Student: The target is a DUF4296 domain-containing protein from unclassified Ignavibacteria.

Target sequence: MKLYFNKSSPAIFFTFVLFLCFNCSKEKIIEEDKLVLIYSDMLVAQDTINLSAAGLDSLRDAVLNKYDVNEQLYKTTLDYYNQDPDKWEVFFDKVIVHVGSLRKKPG

Starting binder: NIVVDKASKRIIEMVEKAIKEKGPSGKMKKLLKRQAKILIKLLKKQYKKIVKENPDESEEKINEMTYEVAQIVLKFLRFFLYDQLN

Backbone model:
Amino acid sequence: MKLYFNKSSPAIFFTFVLFLCFNCSKEKIIEEDKLVLIYSDMLVAQDTINLSAAGLDSLRDAVLNKYDVNEQLYKTTLDYYNQDPDKWEVFFDKVIVHVGSLRKKPG
Amino acid sequence: NIVVDKASKRIIEMVEKAIKEKGPSGKMKKLLKRQAKILIKLLKKQYKKIVKENPDESEEKINEMTYEVAQIVLKFLRFFLYDQLN
Repeated sequence: MKLYFNKSSPAIFFTFVLFLCFNCSKEKIIEEDKLVLIYSDMLVAQDTINLSAAGLDSLRDAVLNKYDVNEQLYKTTLDYYNQDPDKWEVFFDKVIVHVGSLRKKPG
Repeated sequence: NIVVDKASKRIIEMVEKAIKEKGPSGKMKKLLKRQAKILIKLLKKQYKKIVKENPDESEEKINEMTYEVAQIVLKFLRFFLYDQLN
């Protein structure tokens, strides 16, 4: 029943604390390469939906779900990019290149 | 180039319409206008790349390729405006 709890309490406690510290690490924003894939999917699928607010919202939610990210993480990521316009520029360029590569070669 | 010019005008129109309809804060208004300039800059960059990489293609083909990029930019802007203003 409580075999593990009894004799090694100090060592188990320190090990448990260290384990919790490692698991406290959390991603503040979506990784940029992943966000490129998310936006690319949203742009490609946009022609298949109603461009109403509800349609755009549904498309975004479906793509975010596919990549296992929630809306809060997505919105936090947008706020991060909004603080640094150079990040938006670099990101937009990556999205354009990625979507263009999916079309093979317009050029 | 006519495709670049038309898409650039459309980018400006979409941003101005969104600002007029939603009445965002001065800070958000500046953000949206700056993003419009960035998208126009990137569209022009892509056009120059298309021309450089396809020196033997007809003007019609260059315009087709440029149009595809312009559509990507406009679709991006649509989500961007929606997310920032709703």

All structures and binding effects here are computed predictions, not experimental measurements.

How does a candidate with binder mutations R78V, F79Q and Y82H compare with the start?

Tutor: The calculation favors it, so it becomes the baseline. On helix 3, V78 gives up arginine's hydrogen bond to target Q46, while Q79 forms one and trades contact with target L56 and L59 for Y39. H82 retains tyrosine's hydrogen bond to target D57. Glutamine may suit this partly polar patch, but no mutation can be credited alone.

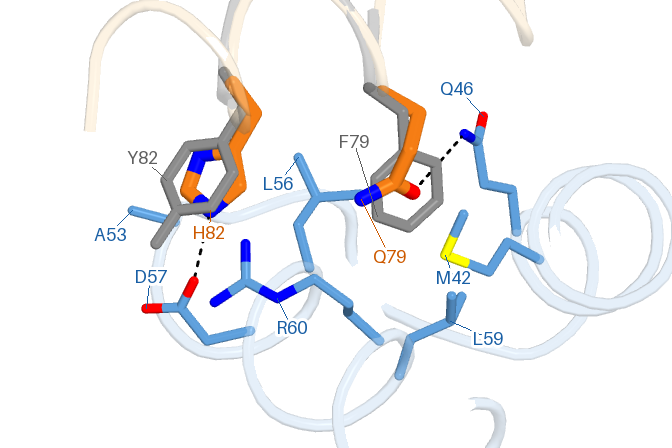
F79Q and Y82H near target M42, Q46, L56 and D57, with old side chains gray, new ones orange and target residues blue. Dashes in these pictures mark polar contacts in a single prediction; only those that persist from model to model count as bonds in the text.

Student: What about D83I, further along that helix?

Tutor: It is disfavored. Isoleucine touches target Y74 and L78 but cannot reproduce aspartate's salt bridge to R60 or hydrogen bond to Y74, which probably explains the setback.

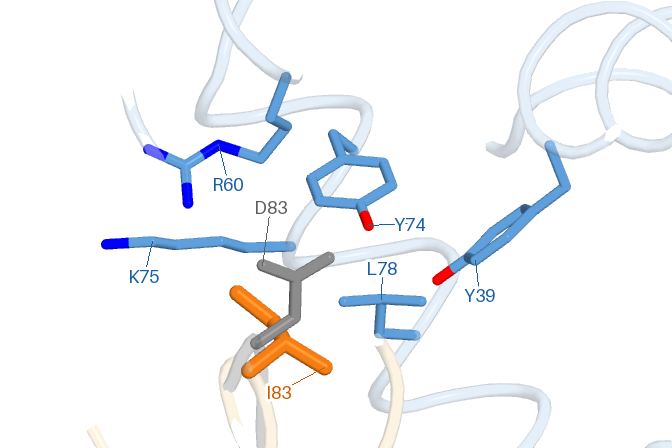
D83I beside target R60, Y74 and L78.

Student: And E68D, earlier in helix 3?

Tutor: The calculation is indifferent, so E68 stays. The shorter acid loses the salt bridge to target R103, apparently at little cost.

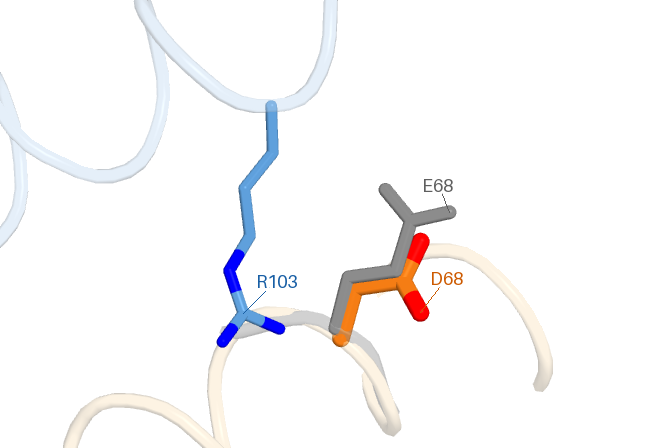
E68D with target R103.

Student: What if E68V removes that charge altogether?

Tutor: Again there is little change. The bridge to target R103 goes, while binder K45 gains one to target D93. Both candidates suggest the acid is dispensable.

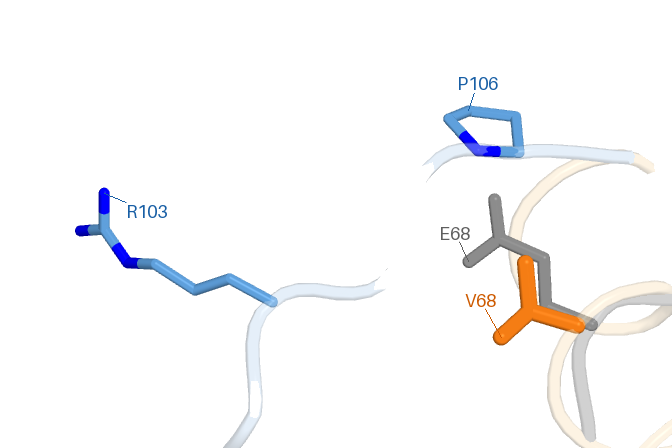
E68V near target R103 and P106.

Student: How do R34H, Q79T and H82R fare together?

Tutor: This candidate is disfavored. H34, on helix 2, still touches target P85, T79 keeps glutamine's partners, and R82 turns the hydrogen bond with target D57 into a salt bridge. Binder K75 loses target L43, but the contacts offer no clear explanation.

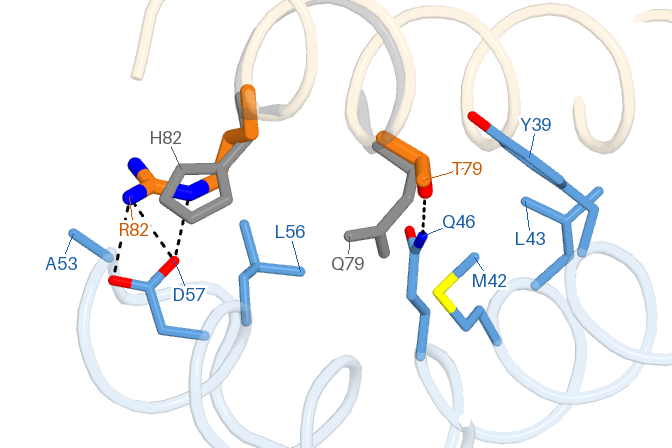
Q79T and H82R among target Y39, Q46, L56 and D57.

Student: And F76L with Q79E and H82L?

Tutor: They come out about level with the baseline. L76 exchanges target W88 and F91 for V95 and I96, E79 keeps the hydrogen bond to target Q46, and L82 loses the one to target D57. Gains and losses may cancel.

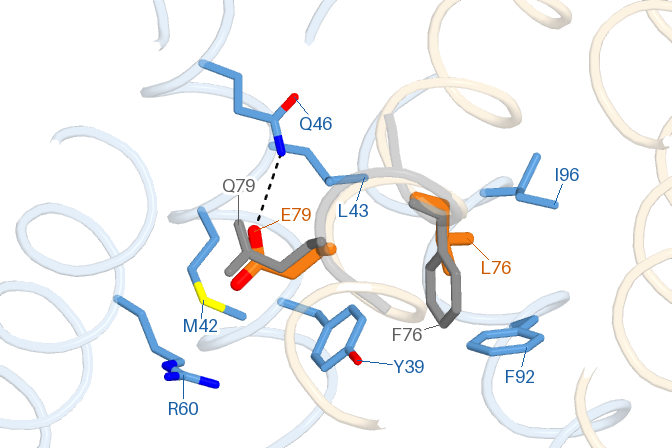
F76L and Q79E near target Y39, Q46, F92 and I96.

Student: What happens with Q35W, K75I and Q79V?

Tutor: The calculation disfavors them. W35, on helix 2, adds contact with target N82 and F92. However, I75 loses the salt bridge to target D47, and neither I75 nor V79 hydrogen-bonds to target Q46. Extra nonpolar contact may not repay those polar losses.

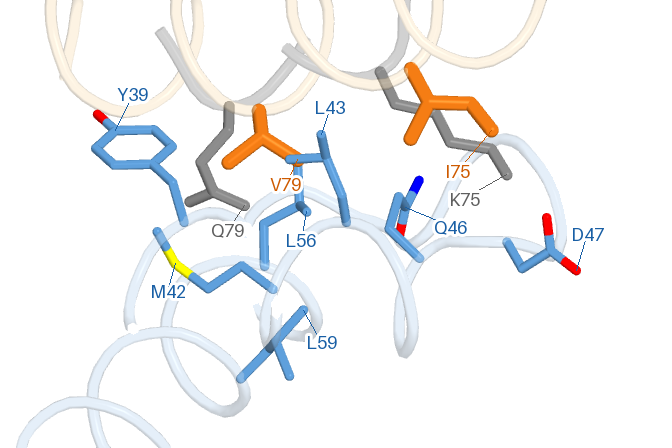
Q79V and K75I beside target L43, Q46 and D47.

Student: How about L31K, Q79L and Q84T?

Tutor: That combination is strongly disfavored. K31 still touches target N82, but L79 and T84 lose hydrogen bonds to target Q46 and N82, respectively. Helix 2 also loses packing against target W88 and E89, so the damage may be spread across both helices.

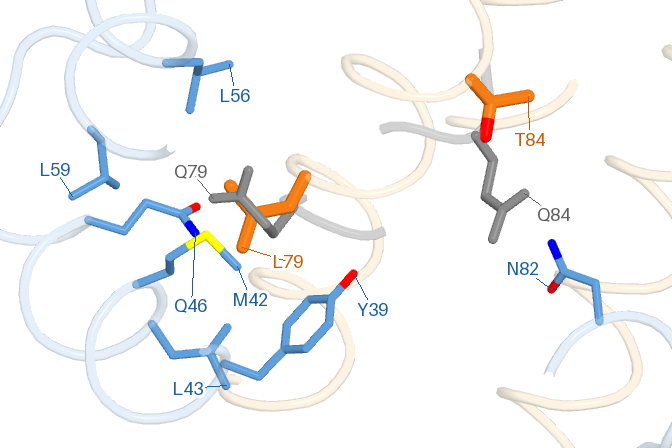
Q79L and Q84T with target Y39, M42, Q46 and N82.

Student: What does Q35I do alone?

Tutor: It is favored by the calculation and joins the baseline. Glutamine touches target W88, whereas isoleucine reaches F92 as well, and a branched hydrocarbon plausibly suits those rings better than an amide. Nearby, binder R34 gains a salt bridge to target D86.

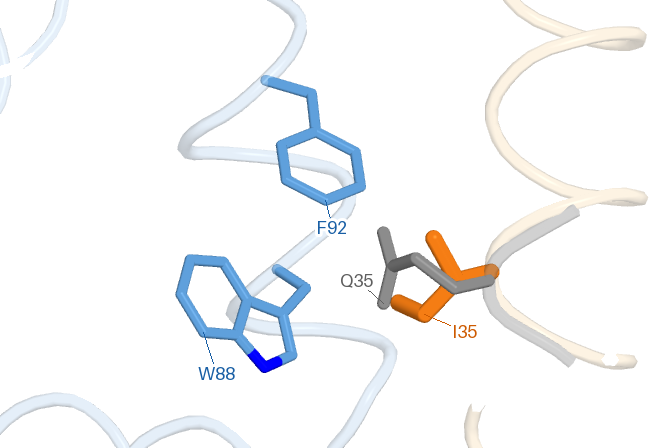
Q35I against target W88 and F92.

Student: And H82F on that background?

Tutor: The result is about even, so H82 remains. Phenylalanine replaces the hydrogen bond to target D57 with packing against D57 and R60, seemingly a fair exchange.

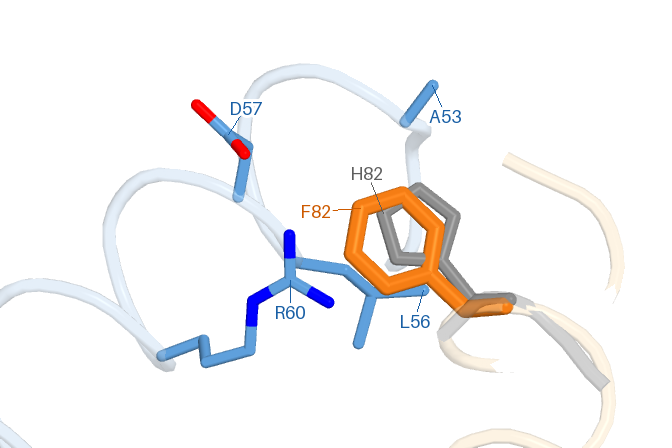
H82F near target A53, L56, D57 and R60.

Student: What about F76A in helix 3?

Tutor: The calculation favors it, and it is carried forward. Alanine gives up the ring's packing against target Y39, L43, F91 and V95, keeping F92. In return, binder A76 and F80 gain backbone hydrogen bonds to target Y39, while V78 reaches target Q46 and Q79 reaches target L43. Less bulk may let the helix settle more snugly.

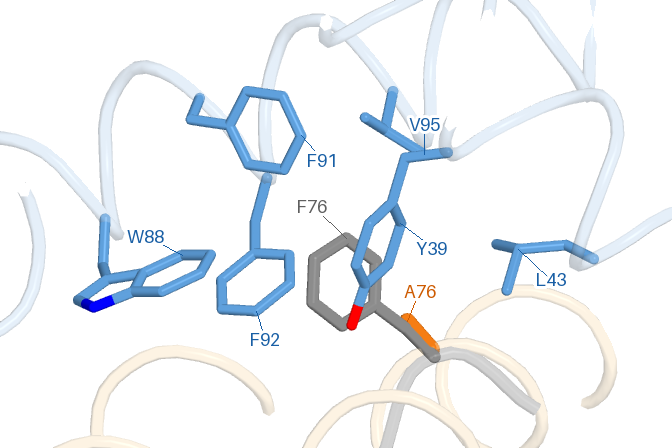
F76A among target Y39, L43, F91, F92 and V95.

Student: Does Q84N alter anything?

Tutor: It makes little difference, and Q84 stays. The shorter amide preserves the hydrogen bond to target N82.

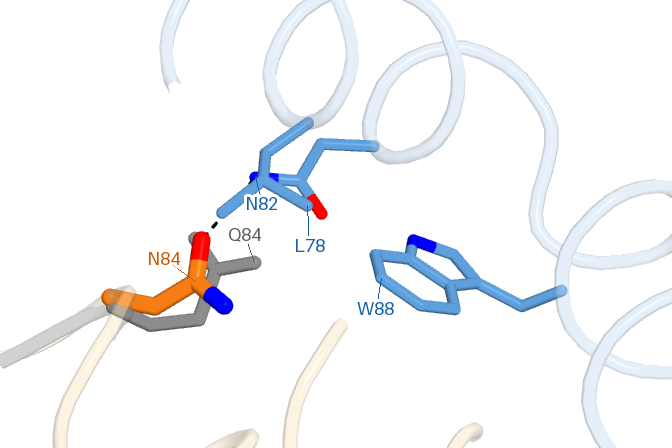
Q84N beside target L78, N82 and W88.

Student: How does a candidate with K37E, V78R and Q79R do?

Tutor: It roughly ties with the baseline. Binder position 37 has no lasting target contact either way, and R78 loses valine's packing. R79 keeps the hydrogen bond to target Q46 and adds one to the backbone of target L56, but lies near positively charged target R60. Binder K75 also loses target L43 and Q46, perhaps offsetting any gain.

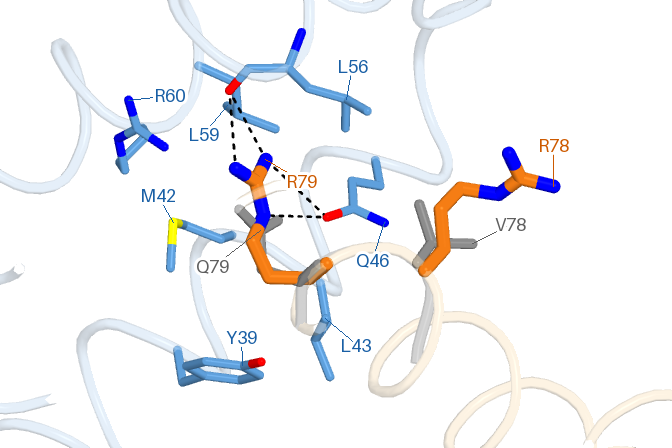
Q79R and V78R near target Q46, L56 and R60.

Student: And L39V, K75R and F80I?

Tutor: The calculation disfavors these heavily. V39 still touches target F92, R75 keeps lysine's partners, and I80 still meets target W88 and F92. The losses fall on neighbors: A76's hydrogen bond to target Y39, V78's contact with target Q46 and Q79's with target L43. The fit gained with F76A seems undone, though the responsible mutation is unclear.

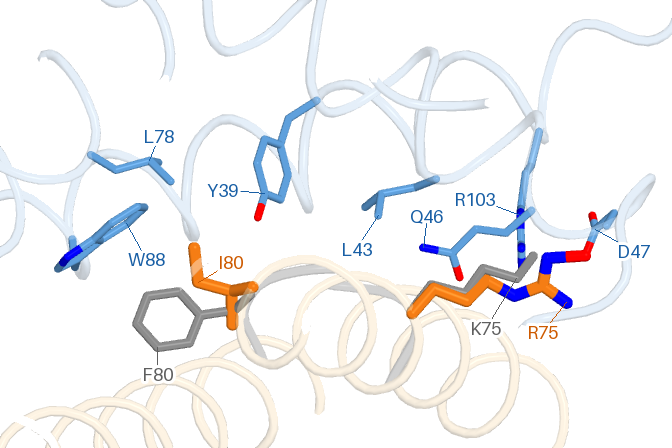
K75R and F80I with target Y39, Q46, D47 and W88.

Student: What comes of Y67G in helix 3?

Tutor: It is neither favored nor disfavored, so Y67 stays. Neither residue makes sustained contact with the target.

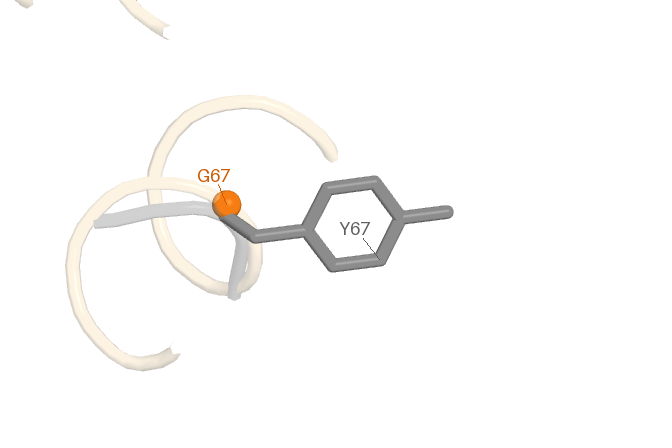
Y67G, with no target residue close enough to draw.

Student: And I38V in helix 2?

Tutor: The outcome is essentially unchanged. Valine keeps target E89 but no longer reaches P85, suggesting that contact contributes little.

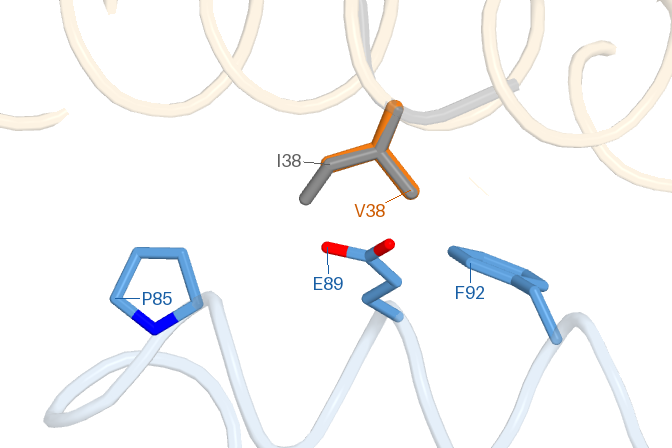
I38V near target P85, E89 and F92.

Student: What about D5E, V78R and H82F?

Tutor: The calculation shows no real preference, and the baseline holds. Position 5, on helix 1, stays off the interface. R78 gains a hydrogen bond to target Q46 and touches L51, while F82 trades its bond to target D57 for packing. Both sites appear tolerant.

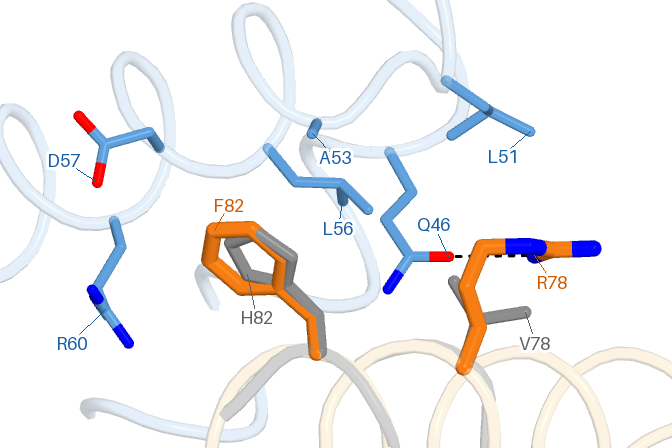
H82F and V78R among target Q46, L51, L56 and D57.

Student: Which candidate is best overall?

Tutor: The one carrying Q35I, F76A, R78V, F79Q and Y82H, which the calculation strongly favors over the start.

Its sequence: NIVVDKASKRIIEMVEKAIKEKGPSGKMKKLLKRIAKILIKLLKKQYKKIVKENPDESEEKINEMTYEVAQIVLKALVQFLHDQLN

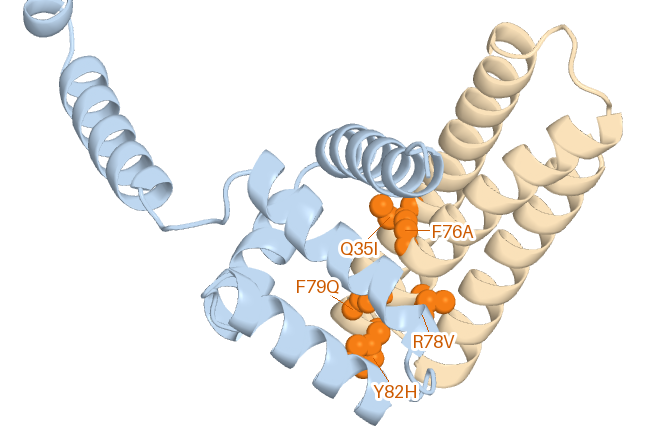
The whole final complex, with the target pale blue, the binder pale orange and side chains that differ from the start as orange spheres.

Student: So what does this target want from a binder?

Tutor: The predictions favor nonpolar side chains against target W88 and F92, supplied by binder I35, L39, L42 and F80, with a small residue at 76 that appears to allow backbone hydrogen bonds to target Y39. Around that core, they favor polar partners: binder D83 for target R60 and Y74 and, less certainly, binder K75 for target D47, Q79 for target Q46, and an amide at 84 for target N82.

Binder positions 38, 67, 68, 78 and 82 allow some variation. For predicted binding, avoid replacing the acid at 83 with a hydrocarbon, or restoring glutamine at 35 or phenylalanine at 76. Be wary also of valine or leucine at 79 and of changing 39, 75 and 80 together, though those warnings rest on combined mutations.